Mutational analysis of a nanobody designed against a RelE/StbE family toxin

The target is a type II toxin-antitoxin system mRNA interferase toxin of the RelE/StbE family, from the Parcubacteria group.

Target sequence: MGRLVSVIYTRKARKDLQKIDRTISKRIVETIKRYTEEDPLKNAKQLKEPFEGLYRYRIGDYRAIFGYNDSGKIIIITIITIKHRRKVYKN

Starting nanobody, numbered sequentially along the chain: QVQLVESGGGSVQAGGSLRLSCAASGYTDSILAMGWFRQAPGKEREGVAALTIATGNTYYADSVKGRFTVSLDNAKNTVYLQMNSLKPEDTALYYCAALAVVRGPGGGYYEEIYWGQGTQVTVSA

Here is the predicted structure of the unmutated complex.
């Protein structure tokens, strides 16, 4: 039996989603749900020191930064921000 | 641009306490989390504690859980590290760090970490 996984969106993350096209934002939320149901850290990349307690998902052209808390019986995923990924263009 | 100014380092005997402060200025609205990092001589740098601004949620390295507390004064954009029950192995240069998501020249966003200058904590046996 897997543990309960709870996904919480911060006010900042909710505001970020409101700025994104509705169809895209729904896909982002659905993708996050799927990732967290499988194995929350499988599709994640850990942020660099000293913020190793934070992780990110890549979802198409977007990046979601989240916190991970494992109390043993429940895993809490807190989505902090969702932003368009950095694009690298050279002149 | 984010600027960080630390204070509160010093020398104490084992079992003692110190409180570090880190005041942030500049583009502080871009900051997602603030935290503390330390490096002892001959050791790799390690994250100590961090606090997520939007939620107040905290993270602690296992080596400091129960002894250190990170907190935030939102009105002053200042993060604190209360260090209790200090041990000689806590001796290190402590850095304040701020994690920000900033917009790059091409219009995308990336993570940037801003660092303070560091403050020395020395714990004698």
């Amino acid at each position: 039996m897997g543990r309960l996984v709870s996904v919480i969106y911060t006010r900042k993350a909710r505001k970020d989603l409101q700025k994104i096209d509705r169809t895209i934002s729904k896909r982002i939320v659905e993708t996050i749900k799927r990732y967290t149901e499988e194995d929350p850290l499988k599709n994640a990349k850990q942020l660099k020191e000293p913020f190793e307690g934070l992780y990110r998902y890549r979802i198409g052209d977007y990046r979601a930064i989240f916190g991970y808390n494992d109390s043993g019986k429940i895993i809490i995923i807190t989505i902090i921000t969702i932003k368009h990924r950095r694009k690298v263009y050279k002149n | 641009q984010v600027q960080l100014v630390e204070s509160g380092g010093g020398s104490v005997q084992a079992g003692g306490s110190l409180r570090l402060s880190c005041a942030a200025s500049g583009y502080t609205d871009s900051i997602l989390a603030m935290g503390w990092f330390r490096q002892a001589p001959g050791k790799e740098r390690e994250g100590v504690a961090a606090l997520t601004i939007a939620t107040g949620n905290t993270y602690y390295a296992d080596s400091v859980k129960g002894r250190f507390t990170v907190s935030l004064d939102n009105a002053k954009n200042t993060v604190y590290l209360q260090m209790n029950s200090l041990k000689p192995e806590d001796t290190a240069l402590y850095y304040c760090a701020a994690l920000a998501v900033v917009r790059g020249p091409g219009g995308g966003y990336y993570e940037e970490i801003y660092w303070g200058q560091g403050t020395q904590v020395t714990v004698s046996a």

All structures and binding outcomes described here are computational predictions rather than measurements.

The first variant, T55Y in CDR2, ranks worse than the starting design. The original threonine rests against T78 on a strand of the target, whereas with tyrosine the nanobody cannot be placed on the target with confidence. A large aromatic ring may not fit a space that suits a short side chain, although there is no reliable structure to confirm this. The starting sequence remains the working design.

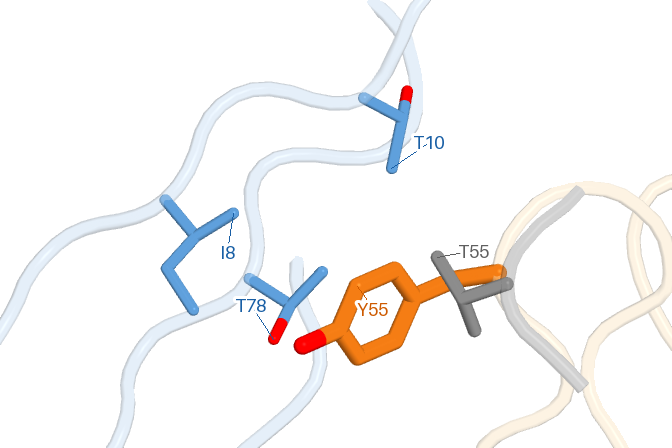
T55Y near target I8, T10 and T78, with the old side chain in gray, the new one in orange and target residues in blue. In every panel, a dashed line is a polar contact in that particular model; the text counts only contacts that most of the models share.

G108T, in CDR3, is also a poorer predicted binder. G108 only grazes H84 and R86 in a target loop, and the variant has no dependable binding mode. Glycine can adopt backbone angles that are difficult for a β-branched residue such as threonine, so the cost may lie in the shape of CDR3. Glycine is kept.

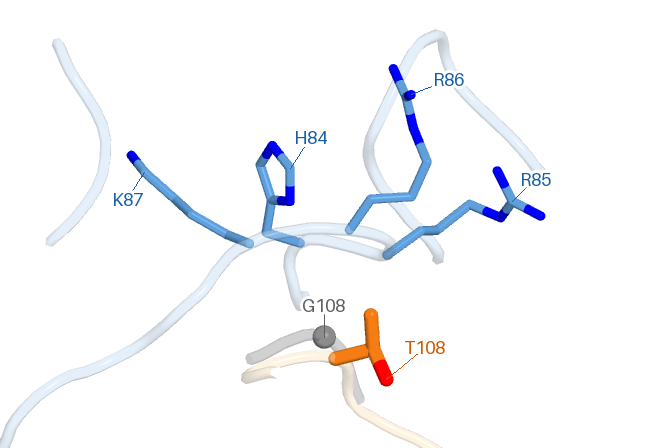
G108T beside target loop residues H84, R85, R86 and K87.

The triple variant N57R/G104S/E112K is predicted to bind far better. None of the original residues makes a consistent contact with the target. After mutation, R57 in CDR2 reaches target N69 and S104 in CDR3 lies against target R86, while K112, also in CDR3, still has no stable partner. The longer arginine and the added serine side chain plausibly extend the interface, but the gain cannot be assigned to any single mutation. All three enter the working design.

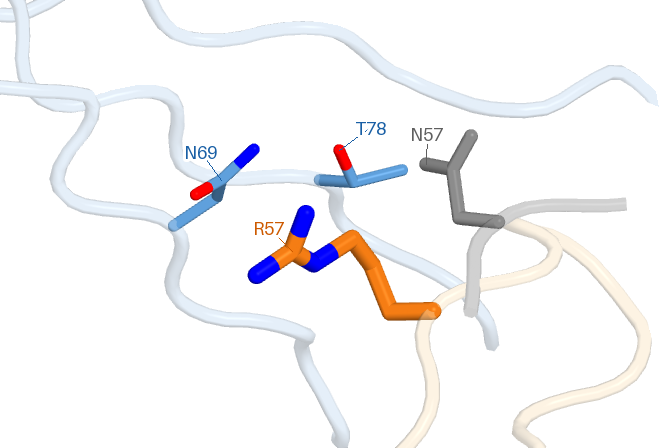
N57R with target residues N69 and T78.

With Y109N in CDR3, predicted binding is far weaker than for this new working design. Y109 lies against target K83, and its backbone is hydrogen bonded to the backbone of target H84 and R86. The asparagine variant yields no trustworthy complex. Asparagine could in principle form the same backbone bonds, which suggests that the tyrosine ring helps hold this segment in position for pairing. Y109 stays.

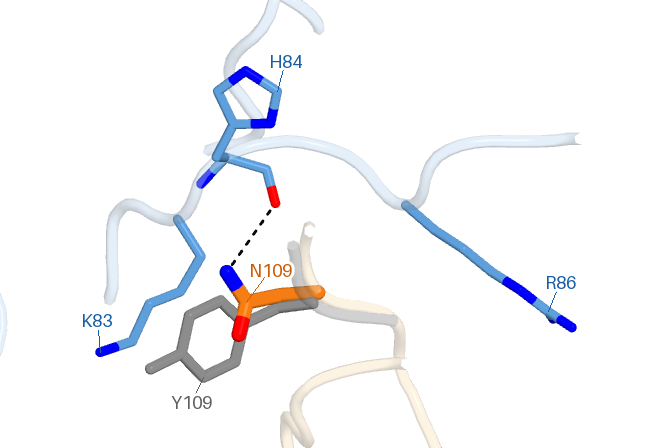
Y109N alongside target K83, H84 and R86.

T28I, in CDR1, leaves the ranking essentially unchanged. Neither threonine nor isoleucine engages the target in any sustained way, so the added hydrophobic surface appears to have nothing to bury itself against. The mutation is not carried forward.

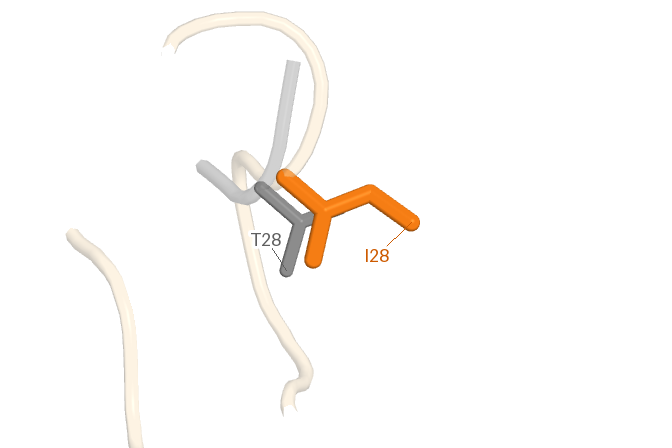
T28I, with no target residue near enough to be drawn.

The CDR3 mutation L99E is computed to be strongly unfavorable. L99 sits against target L47 and F51, hydrophobic residues of the same loop, and with glutamate the placement of the nanobody becomes uncertain. Burying a carboxylate here would probably strip it of water without offering a compensating charge or hydrogen bond. The working design keeps leucine.

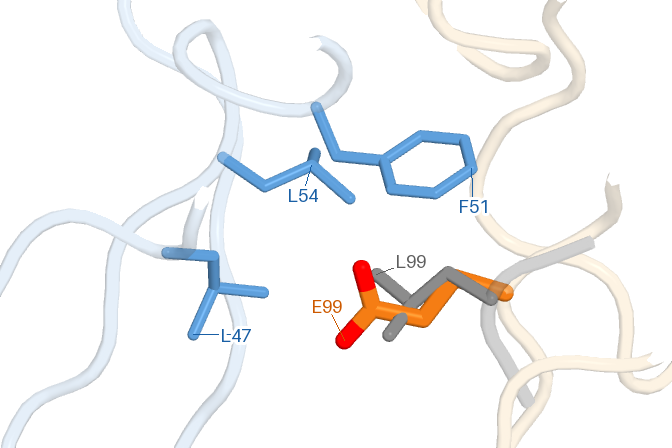
L99E facing target L47, F51 and L54.

G106P, further along CDR3, ranks far worse and is set aside. Position 106 has no persistent target contact as either residue. Elsewhere, nanobody Y59 even gains a hydrogen bond to the backbone of target G53, so the contacts do not explain the result. One possibility is that the rigid proline ring excludes a loop conformation available to glycine.

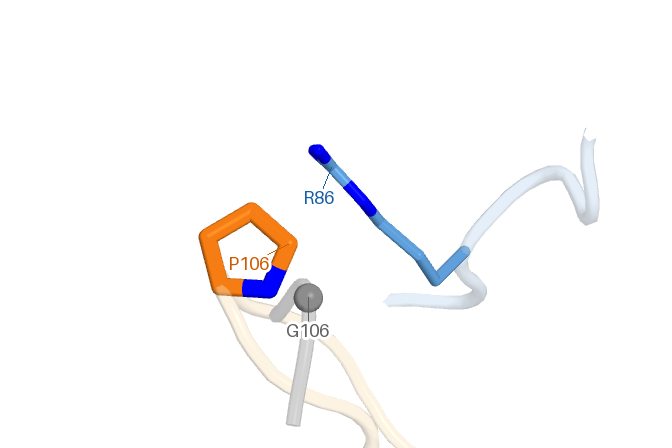
G106P in the vicinity of target R86.

The CDR2 variant Y59G is predicted to bind worse. The tyrosine leans on target E52, whereas glycine has no lasting contact with the target. The likely cost is the removal of a side chain able to reach this target loop, perhaps together with added flexibility in the nanobody backbone. The working design is unchanged.

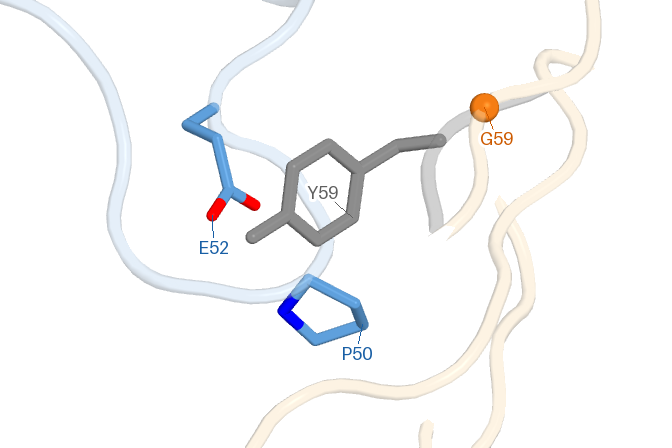
Y59G next to target P50 and E52.

G108W gives a far poorer predicted binder and is not adopted. Where glycine brushes target H84, R85 and R86, tryptophan makes fuller contact with R85 and R86. However, nanobody S104 and Y110 both lose contact with target R86, and Y109 loses its backbone hydrogen bond to that residue. The indole thus seems to gain its own contacts at the expense of its neighbors. Taken with G108T, this suggests that CDR3 needs the small size or backbone freedom of glycine here.

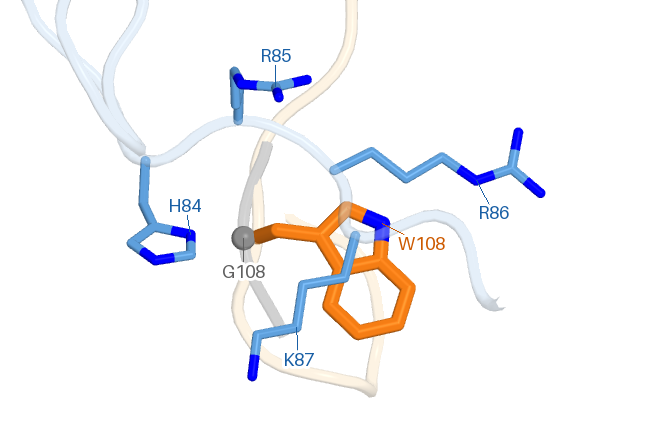
G108W with the target segment from H84 to K87.

Predicted binding is also much weaker with G35W in CDR1. G35 is in marginal contact with target P50 and F51, and no reliable complex emerges for the variant. Tryptophan probably occupies room that this target loop needs in order to settle against the nanobody. G35 is retained.

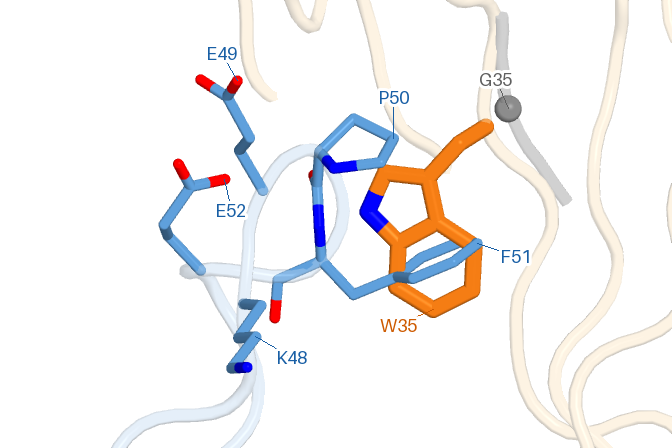
G35W laid onto the working design's pose, with target K48, E49, P50, F51 and E52.

The combination L32T/A97T/L99A ranks far worse and is discarded. In the working design, L32 of CDR1 meets target I65, while in CDR3, A97 lightly touches target F51 and L99 contacts both L47 and F51. The variant has no well-defined position on the target. Shortening both leucines removes nonpolar surface, and the threonines bring hydroxyl groups toward a hydrophobic patch. Either effect could be responsible, and the individual contributions cannot be separated.

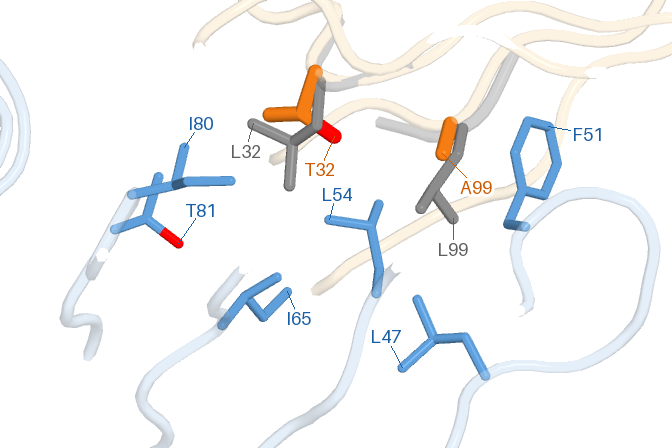
L32T and L99A superimposed on the working design's pose, with target L47, F51, L54, I65, I80 and T81.

D29L, in CDR1, is computed to be highly unfavorable. D29 forms a hydrogen bond to target K12 through its backbone, and the leucine variant cannot be positioned reliably. Because leucine has the same backbone groups, this contact alone does not account for the loss. Aspartate may support the conformation of CDR1, or its charge may complement a target rich in lysine and arginine. It remains in the working design.

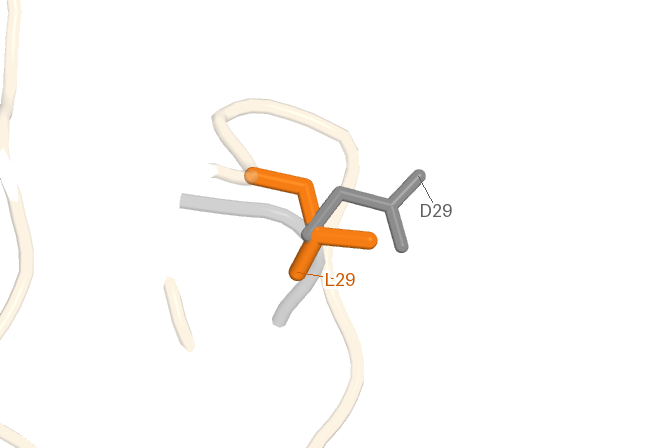
D29L, shown without target residues because none is close enough to draw.

The variant Y59N is predicted to bind better. The tyrosine's contact is with target E52, whereas the asparagine forms a hydrogen bond to the backbone of the adjacent G53. A short amide is well suited to the accessible backbone at a glycine. Read together with Y59G, the result suggests that position 59 benefits from a side chain that engages this loop but does not need an aromatic ring. Y59N joins the working design.

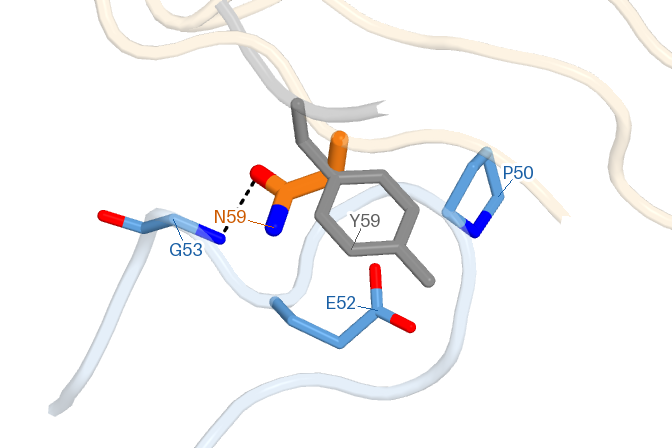
Y59N beside target P50, E52 and G53.

Y109E makes predicted binding far weaker. Glutamate preserves the contact with target K83, adds a salt bridge to it and forms a hydrogen bond from its own backbone to target R63. The backbone pairing with target H84 and R86, however, disappears. As with Y109N, the inference is that tyrosine keeps CDR3 aligned with the target loop, and a complementary charge does not appear to replace that role. Tyrosine is again kept.

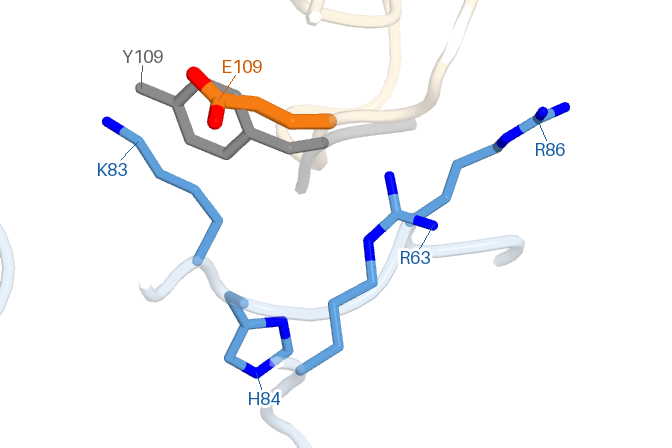
Y109E among target R63, K83, H84 and R86.

L99F ranks better and is carried forward. Phenylalanine maintains the leucine's contacts with target L47 and F51 and additionally reaches L54 and I65. The larger ring appears to fill the hydrophobic patch more completely, bridging the loop and a nearby strand. This agrees with L99E and is compatible with the combination containing L99A, in which the position became charged and smaller, respectively.

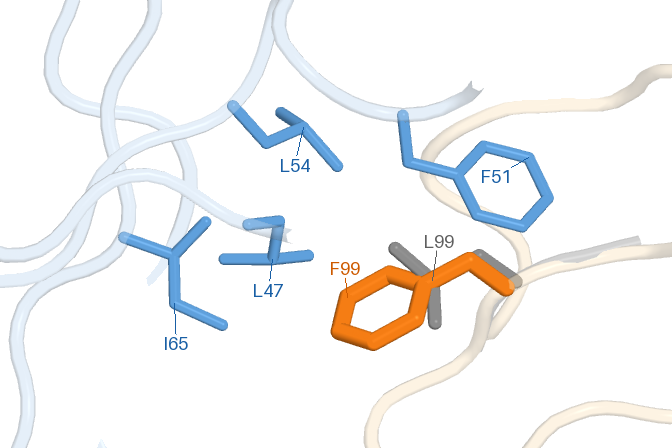
L99F with target L47, F51, L54 and I65.

A54T, in CDR2, is a poorer predicted binder than the working design. Alanine and threonine both contact target I80, but the surrounding interface shifts. Nanobody L32 exchanges target T81 for I80, framework residue F37 exchanges target F51 for E49, and nanobody R57 picks up target N69. The backbone of nanobody D29 also loses its hydrogen bond to target K12. The branched side chain may nudge the nanobody into a less favorable seating, and alanine is retained.

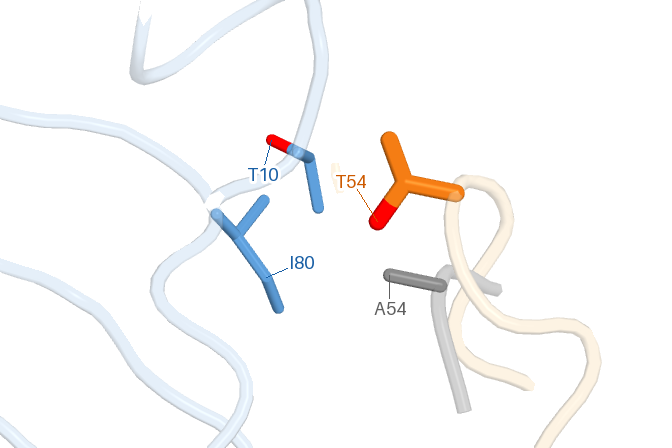
A54T near target T10 and I80.

The best design overall carries N57R/Y59N/L99F/G104S/E112K. It ranks far better than the starting nanobody, and its interface is predicted with confidence.

Final sequence: QVQLVESGGGSVQAGGSLRLSCAASGYTDSILAMGWFRQAPGKEREGVAALTIATGRTNYADSVKGRFTVSLDNAKNTVYLQMNSLKPEDTALYYCAAFAVVRSPGGGYYEKIYWGQGTQVTVSA

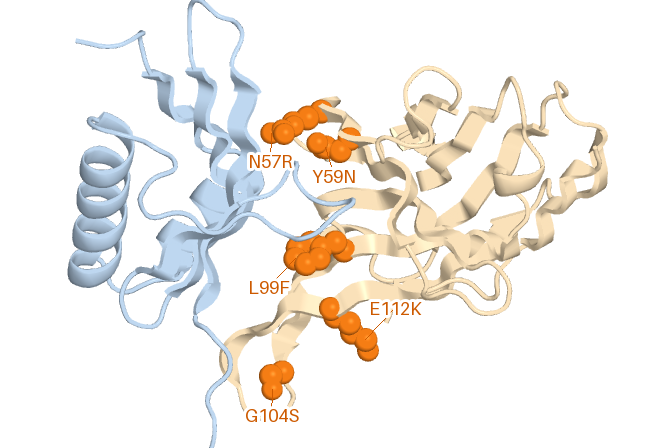
The whole final complex, with the target in pale blue, the nanobody in pale orange and side chains that differ from the start as orange spheres.

The predictions favor a binder that covers the target's hydrophobic patch of L47, P50, F51, L54 and I65 with nonpolar side chains. Nanobody A33, F37, A50, F99 and I113 gather around target F51, with L32 against target I65, and phenylalanine is the best residue tried at position 99. In CDR2, the compact A54 and T55 suit target I80 and T78, while the polar R57 and N59 reach the backbone of target Y68 and G53, respectively. In CDR3, tyrosine is preferred at 109, where it lies against target K83 and pairs with the backbone of H84 and R86. Nanobody S104 and Y110 also meet target R86, E111 forms a salt bridge with target R56, and the backbone of D29 in CDR1 holds target K12.

The same predictions argue against added bulk at nanobody positions 35, 54 and 55, a negative charge at 99, removal of the side chain at 59, and the replacements tried for D29, G106, G108 and Y109. They favor new contacts that leave the existing hydrophobic fit and the backbone pairing of CDR3 intact.